# Side-chain swaps in a minibinder designed against a Nocardia branching enzyme

The target was the 1,4-alpha-glucan branching enzyme from Nocardia.

Target sequence: MPDPEPADGYRVTTEPSVIRSWAEHRGARPAVASDPGRPDGPEPLRINFPGYREDGLREVSWDEWFRLFDERELAFVFQEQTAEGGPSSFYRLDARPAEP

Starting binder sequence: PPELSDEEYRFPLNRLFNRHQEVSEEGKREIVRELEEIFRRIIREGKLHLAREFIEHARQFRDEYLEEMIERLERMLEEAERELQ

In silico complex, binder last:
Amino acid sequence: MPDPEPADGYRVTTEPSVIRSWAEHRGARPAVASDPGRPDGPEPLRINFPGYREDGLREVSWDEWFRLFDERELAFVFQEQTAEGGPSSFYRLDARPAEP
Amino acid sequence: PPELSDEEYRFPLNRLFNRHQEVSEEGKREIVRELEEIFRRIIREGKLHLAREFIEHARQFRDEYLEEMIERLERMLEEAERELQ
């Protein structure tokens, strides 16, 4: 079975340097979120973008973010460019693929 | 105040999509309503390329609540595109 591939314009990585570079070129910082529906649960990982002030995010260090990212076996799926060719801020976190 | 830029839409969309993956079923439905409201604004402002990106991004999650939403959004986008023809 071949490795899963994202849709056109999306890339997948688990490399901290790639994730950090992508975020920092967009002025974003690592964060975690509160989950009001599950206050006891783990705080989800987020990337916090500076042009948008949202409540409920707590900024953390990249070291803590990547430790949680690796512990939770996540992959970072991100868009490099919008349809118009500018830098995109779209991303998501997926479980790492289980391939033979 | 001036019109929102595409990035000013993308930021809250990013937050809502990612939060949708981490909340209860009640929270998921609330977020879908918020996403649809933002989508309607995008359509109203004529940002049809952003509307397409919105739908494509939502599809990447392979989430049943978002896929149900996508069916509604695709119909709204098709209607908007027809009105520009």
């Amino acid at each position: 079975m071949p490795d899963p591939e994202p849709a056109d314009g999306y890339r997948v990585t688990t490399e901290p340097s790639v994730i950090r570079s992508w975020a920092e070129h967009r002025g974003a910082r690592p964060a975690v979120a509160s989950d009001p529906g599950r206050p006891d649960g783990p705080e989800p990982l987020r990337i916090n973008f500076p042009g948008y002030r949202e409540d409920g995010l707590r900024e953390v260090s990249w070291d803590e973010w990547f430790r949680l990212f690796d512990e939770r076996e996540l992959a970072f799926v991100f868009q490099e460019q919008t349809a118009e060719g500018g830098p995109s801020s779209f991303y998501r976190l997926d479980a790492r693929p289980a391939e033979p | 105040p001036p019109e929102l830029s595409d990035e000013e839409y993308r930021f809250p969309l990013n937050r809502l999509f990612n939060r949708h993956q981490e909340v209860s079923e009640e929270g998921k439905r609330e977020i879908v309503r918020e996403l649809e409201e933002i989508f309607r604004r995008i359509i109203r402002e004529g940002k049809l390329h952003l509307a397409r990106e919105f739908i494509e991004h939502a599809r990447q999650f392979r989430d049943e609540y978002l896929e149900e939403m996508i069916e509604r959004l695709e119909r709204m986008l098709e209607e908007a595109e027809r009105e520009l023809q």

All structures described here, and all gains, losses and ties in binding, were computed rather than measured.

(1) With E22D, predicted binding moved neither up nor down relative to the baseline, the best design so far and at this point the starting sequence. In the binder's first helix, Asp22 kept the glutamate's contact with target Pro44 and added a salt bridge to target Arg46. The new charge pair brought no evident benefit, and the swap was dropped.

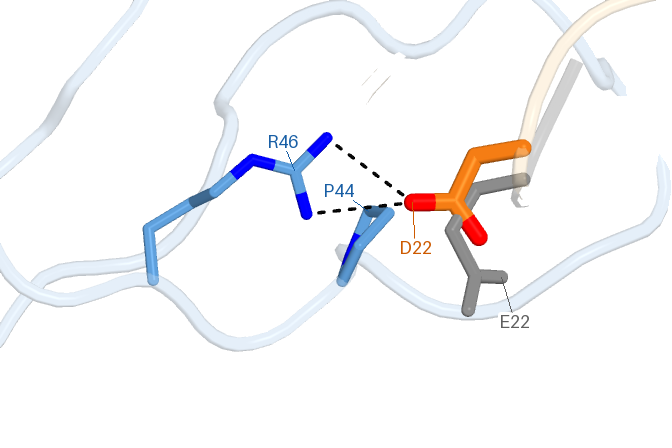
The E22D swap near Pro44 and Arg46, with the old side chain gray, the new one orange and target residues blue. Dashes in these pictures mark polar contacts in a single prediction; the text counts only contacts that most of the models share.

(2) Engineered into the baseline, E7Y/R10L loosened predicted binding and was discarded. In helix 1, Glu7 had hydrogen-bonded to target Ser89, and Arg10 had rested against target Thr82 and Phe90. The mutant could not be placed reliably on the target. Hydrophobic replacements may have suited this partly polar patch poorly, but their effects could not be separated.

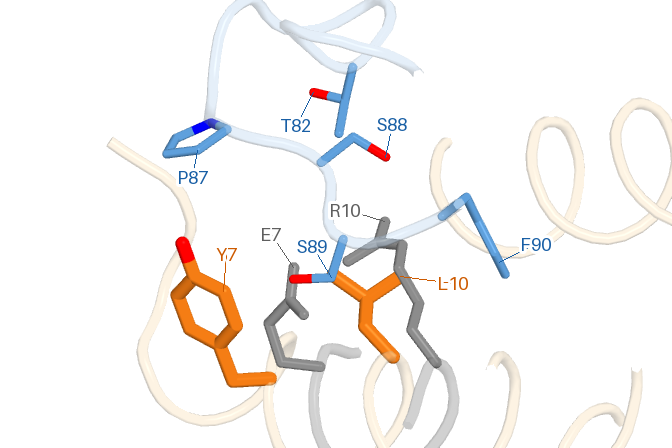
The E7Y/R10L swaps near target Thr82, Ser89 and Phe90.

(3) The N14M mutant was predicted to bind more weakly than the baseline and was not kept. Asn14, in helix 1, had hydrogen-bonded to the backbone of target Ser89 and Tyr91 while lying against Phe90 and Tyr91. Methionine cannot reproduce an amide's hydrogen bonding, which may explain why no dependable complex emerged.

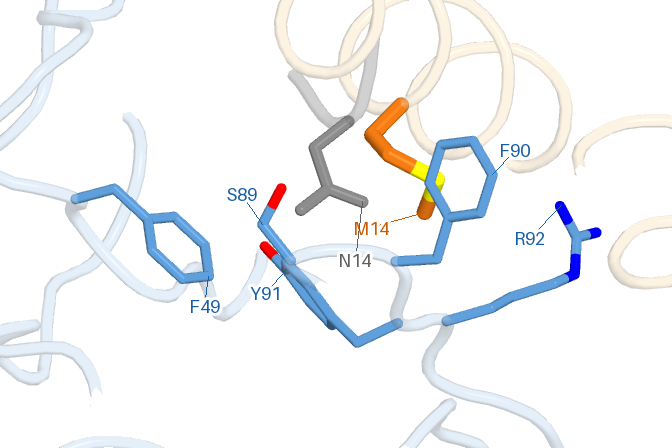
The N14M swap near target Ser89, Phe90 and Tyr91.

(4) With R10N/H49V, the binder likely ranked above the baseline, and both swaps were carried forward. Asn10 gave up the arginine's packing on target Thr82 and Phe90, only grazing Thr82 and Ser89. In helix 3, His49 had brushed target Glu84, and Val49 brushed both Ala83 and Glu84. Binder Asn14 gained contact with target Ser89. These modest changes did not clearly explain the gain or assign it to either swap.

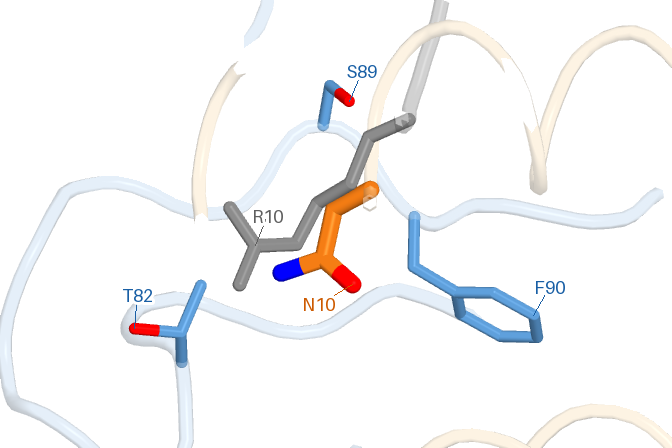
The R10N swap near target Thr82, Ser89 and Phe90.

(5) Modelled binding rose after F11V, and this mutant became the baseline. In helix 1, Phe11 had leaned on target Phe49, whereas Val11 reached both Phe49 and Tyr52. A compact hydrophobic group apparently fitted beside these two rings better than a third ring did, even though binder Asn14 lost its packing and hydrogen bond with target Ser89.

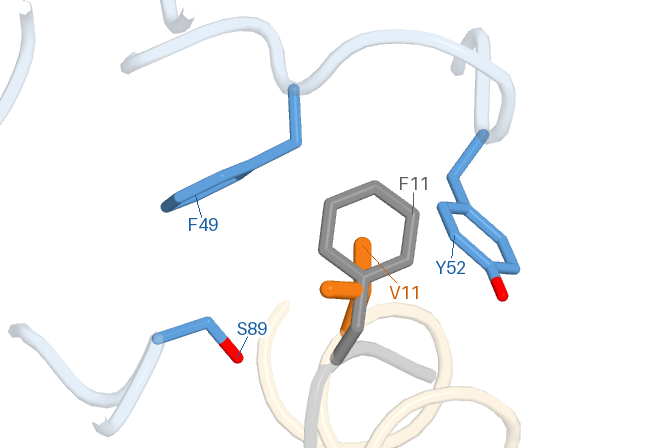
The F11V swap near target Phe49, Tyr52 and Ser89.

(6) Introducing D6K/E8D/R19E greatly loosened predicted binding, and the baseline stood. Along helix 1, Asp6 had sat near the like charge of target Glu84, Glu8 against target Tyr52, and Arg19 against target Glu54. The mutant's position on the target was uncertain. Placing a glutamate opposite Glu54 could have caused repulsion, although the other swaps may have contributed.

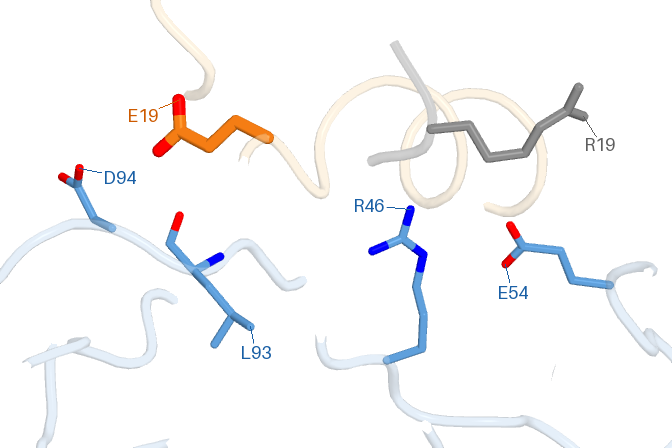
The R19E swap near target Arg46 and Glu54, with the mutant laid onto the earlier design's pose.

(7) For E8I/V11T/N18D, computed binding was far weaker than the baseline's, and the mutant was set aside. In helix 1, Glu8 had touched target Tyr52, Val11 had met Phe49 and Tyr52, and Asn18 had packed on target Tyr91 and hydrogen-bonded to its backbone. No trustworthy arrangement was found. Threonine brought a hydroxyl to an aromatic patch and aspartate removed a side-chain hydrogen-bond donor, either of which might have been costly.

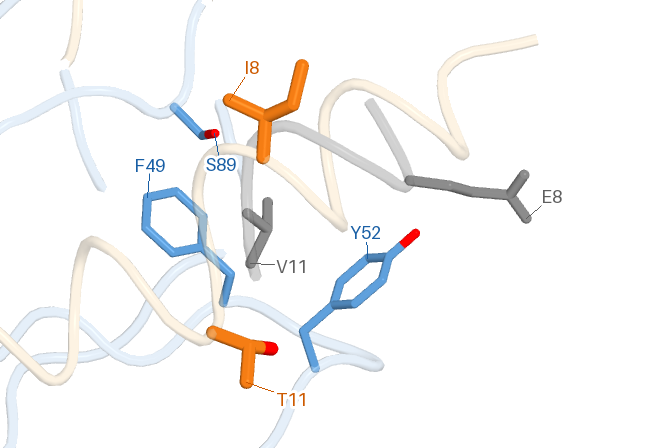
The V11T and E8I swaps near target Phe49 and Tyr52, with the mutant laid onto the earlier design's pose.

(8) The E56G/H57L/Q60K mutant likely ranked far below the baseline and was rejected. All three original helix 3 residues had contacted target Tyr10, with His57 also hydrogen-bonding to it. His57 and Gln60 had covered target Phe90, and Gln60 had made a backbone hydrogen bond with target Arg92. The mutant lacked a well-defined binding mode. Plausible causes included glycine destabilizing the helix, leucine forfeiting a hydrogen bond and lysine approaching the positive Arg92.

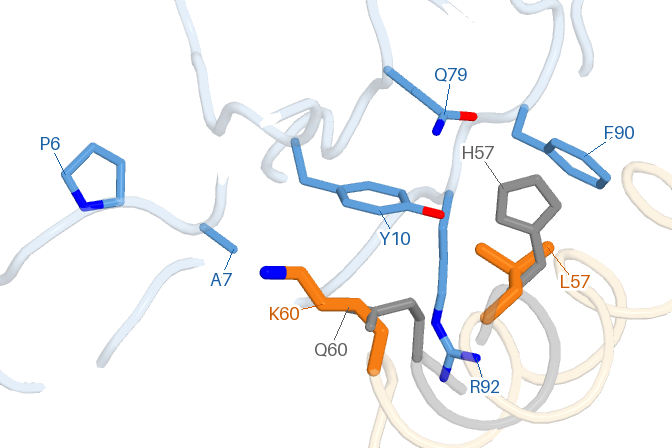
The Q60K and H57L swaps near target Tyr10, Phe90 and Arg92.

(9) Predicted binding fell steeply after E53R, which was not retained. From helix 3, Glu53 had nestled against target Thr82 and Ala83 and hydrogen-bonded to the Ala83 backbone. Arginine is longer and donates hydrogen bonds where a carboxylate accepts them, so it probably could not engage this loop in the same way. Its complex could not be modelled with confidence.

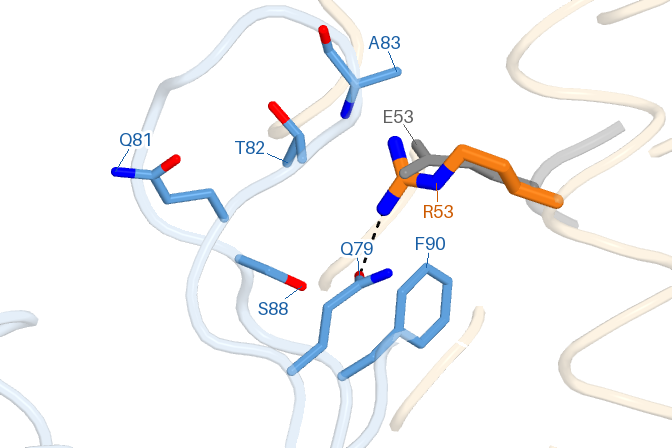
The E53R swap near target Gln79, Thr82 and Ala83.

(10) Built into the baseline, V49F sharply loosened modelled binding and was abandoned. Val49, in helix 3, had by now settled against target Glu84. The mutant gave no reliable docking, perhaps because a rigid phenyl ring was too bulky for a place beside this acidic loop residue.

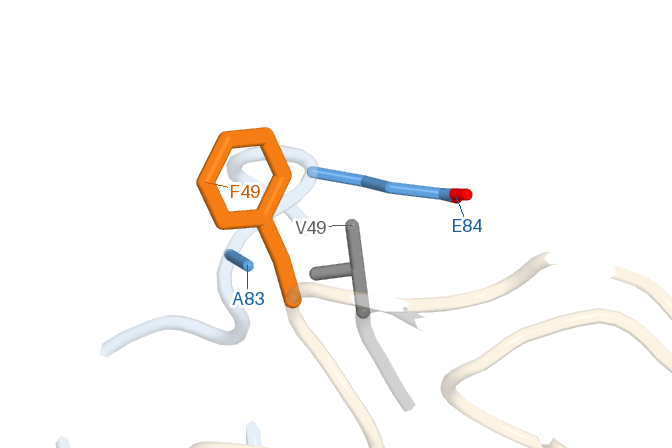
The V49F swap near target Ala83 and Glu84.

(11) The R15Q mutant was expected to bind far more strongly than the baseline, which it replaced. In helix 1, Arg15 had lain against target Glu54. Gln15 preserved that contact and added a hydrogen bond to the backbone of target Tyr52, while binder Asn18 gained packing on target Arg46. The shorter, neutral amide apparently suited this loop better, despite the acidic residue nearby.

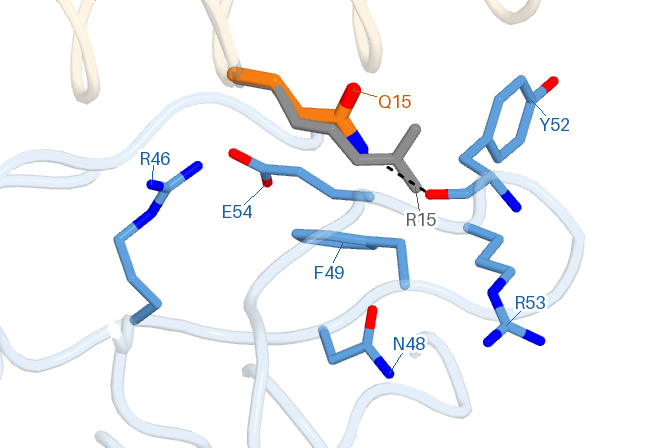
The R15Q swap near target Arg46, Tyr52 and Glu54.

(12) With Q15Y/E56R/Q60A, the binder likely ranked well below the baseline, and the mutant was dropped. Tyr15 packed on target Tyr52 and Glu54 but lacked the glutamine's hydrogen bond. Ala60 kept target Tyr10 and the backbone bond with Arg92 but lost Phe90. Arg56 hydrogen-bonded to the backbone of target Asp8, whereas Glu56 had only skimmed Tyr10. Elsewhere, binder Asn14 regained its bond to target Ser89, and Asn18 left target Arg46. The losses may have outweighed the new bonds, but no swap was isolated.

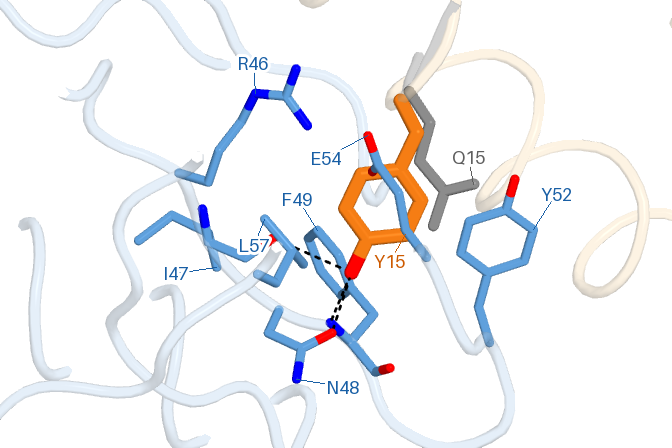
The Q15Y swap near target Arg46, Tyr52 and Glu54.

(13) Computed binding dropped markedly after D6E/F61Q, leaving the baseline unchanged. Glu6 retained the negative charge that had been close to target Glu84. Gln61 removed a helix 3 ring that had rested on target Phe90 and Arg92, partners well suited to aromatic packing. That loss seemed the likelier cause, but the mutant's placement was too uncertain to confirm it.

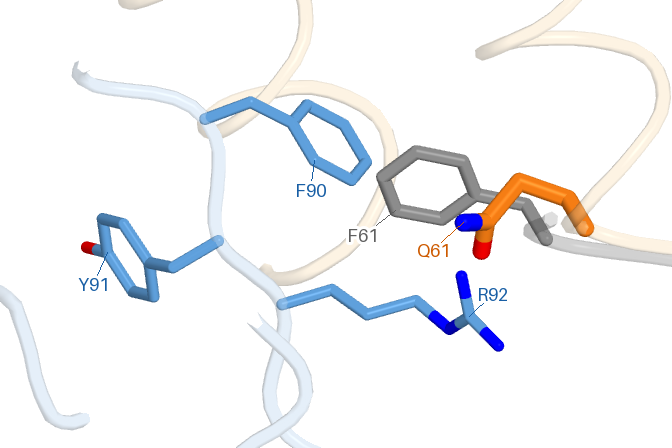
The F61Q swap near target Phe90 and Arg92.

(14) Added to the baseline, N14T/E37R/E56R tightened predicted binding, and all three swaps were kept. Asn14 had touched target Phe90 and bonded to the Tyr91 backbone; Thr14 instead packed on Phe49 and Ser89 and bonded to the Ser89 backbone. Unlike the earlier methionine, threonine remained small and polar. Arg56 packed on target Tyr10 more fully than Glu56 had, while position 37, in helix 2, made no lasting target contact. Binder Gln15 traded its Tyr52 bond and Glu54 contact for a backbone bond with target Arg46, and binder Arg62 no longer approached target Arg92. Credit could not be apportioned.

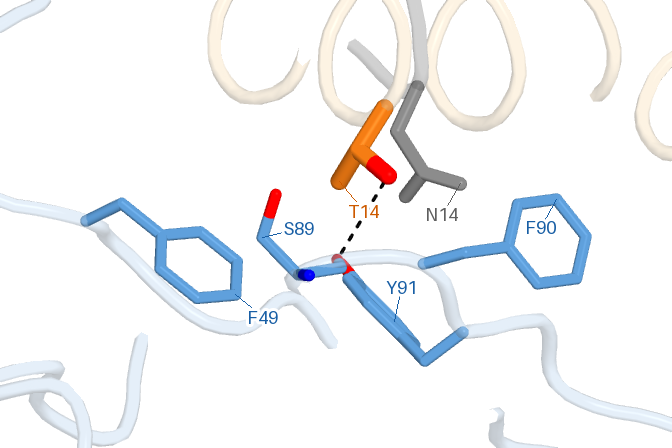
The N14T swap near target Phe49, Ser89 and Tyr91.

(15) The E22V/F54N/Y65N mutant showed stronger modelled binding than the baseline and took its place. Val22 stayed on target Pro44, a natural partner for a small hydrophobic group, but gave up the salt bridge that Glu22 had by then formed with target Arg46. Positions 54 and 65, in helices 3 and 4, had no steady target contact before or after. Binder His57 gained a hydrogen bond to target Gln79, and Val49 left target Glu84. The source of the gain remained unclear, but the salt bridge again appeared dispensable.

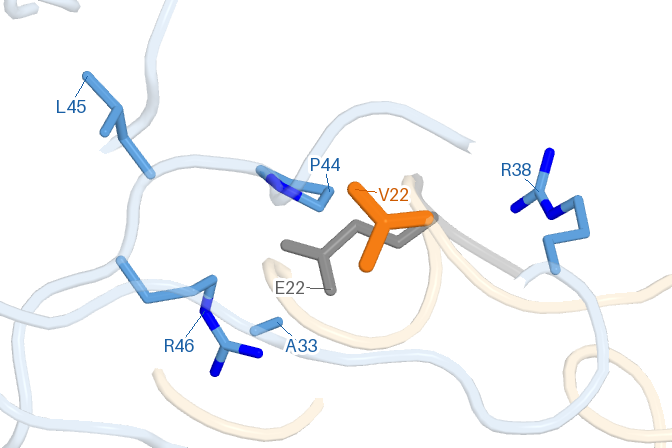
The E22V swap near target Pro44 and Arg46.

(16) With D6E/N18M/Q60M, the binder likely ranked far beneath the baseline, and none of the swaps was adopted. Asp6 had hardly reached target Glu84; Glu6 came close to that like charge while packing on and hydrogen-bonding to Thr82. Met18 added target Leu93 to its Arg46 and Tyr91 contacts but lost the asparagine's bond to the Tyr91 backbone. Met60 kept the glutamine's contacts and added packing on target Arg92, and binder Thr14 shifted from target Phe49 to Tyr91. The extra packing may have failed to offset repulsion and the lost bond.

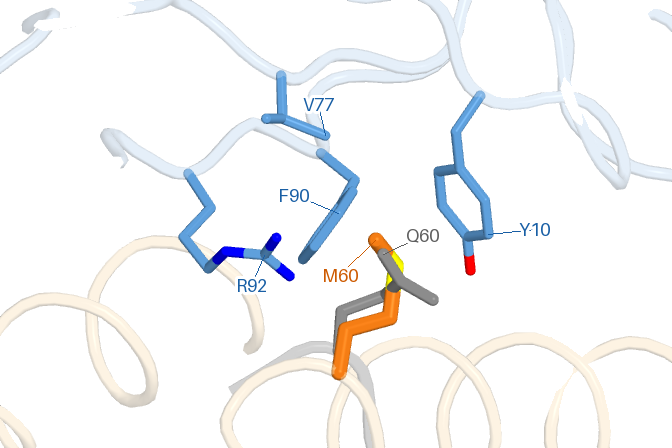
The Q60M swap near target Tyr10, Phe90 and Arg92.

(17) Predicted binding declined heavily after E53L, which was discarded. Glu53 had hydrogen-bonded to target Gln79 and the Ala83 backbone while packing on Thr82 and Ala83; Leu53 kept only Thr82. Helix 1 contacts also shifted, with Thr14 moving from target Phe49 to Phe90 and Tyr91, and Gln15 replacing Arg19 against target Glu54. Together with E53R, this suggested that the site needed a hydrogen-bond acceptor.

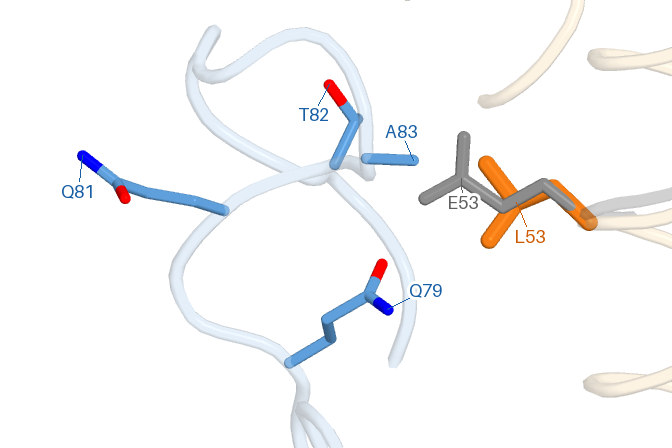
The E53L swap near target Gln79, Thr82 and Ala83.

(18) Engineered into the baseline, R19S severely loosened predicted binding and was not kept. Arg19, in helix 1, had packed against target Glu54 and formed a salt bridge with it. Serine offered neither the reach nor the charge, and no credible pose was obtained. As with the mutant containing R19E, losing a long cationic side chain was a plausible cause.

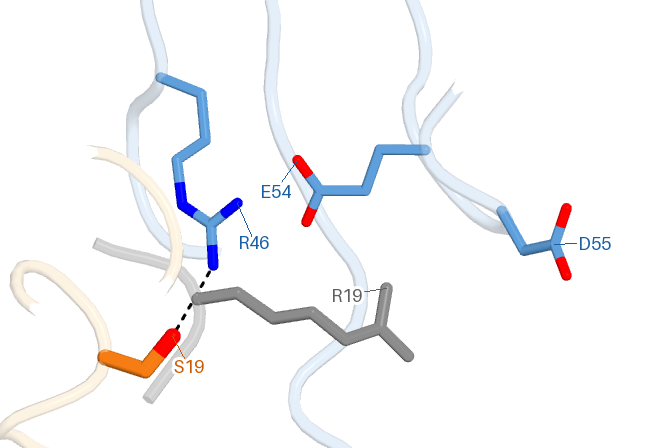
The R19S swap near target Arg46 and Glu54.

The best design overall was mutant 15, which carried R10N/F11V/N14T/R15Q/E22V/E37R/H49V/F54N/E56R/Y65N. It was predicted to bind far better than the starting design, through a confidently modelled interface.

Final binder sequence: PPELSDEEYNVPLTQLFNRHQVVSEEGKREIVRELERIFRRIIREGKLVLARENIRHARQFRDENLEEMIERLERMLEEAERELQ

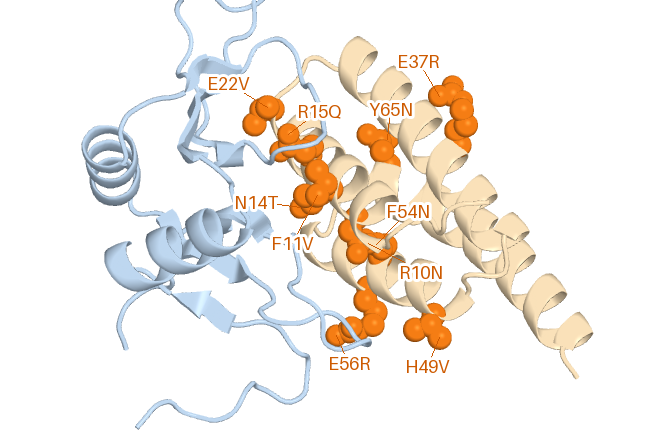
The whole final complex, with the target pale blue, the binder pale orange and side chains that differ from the start as orange spheres.

The predictions favored an interface carried by binder helices 1 and 3. On helix 1, they preferred compact Val11 against target Phe49, beside Pro12 on target Tyr52, and a small polar residue at 14 able to bond to the target backbone around Ser89. Neutral Gln15 suited the region of target Arg46, Phe49 and Tyr52, and long, positive Arg19 paired with target Glu54. Asn18 bonded to the target Tyr91 backbone, and Val22 sufficed against target Pro44.

On helix 3, the clearest preference was for Glu53, accepting hydrogen bonds from target Gln79 and Ala83. The favored design also had Arg56 reaching the target Asp8 backbone, His57 bonding to target Tyr10 and Gln79, and Gln60 and aromatic Phe61 covering target Phe90 and Arg92. Support for the residues at 18, 22, 56, 57, 60 and 61 was less direct, since it rested largely on combined swaps.

The predictions disfavored phenylalanine at 11 or 49, methionine at 14, arginine or leucine at 53 and serine at 19. Added packing or an extra salt bridge did not reliably help, and a hydrophobic group was generally a poor exchange for a side chain that hydrogen-bonded to the target's backbone.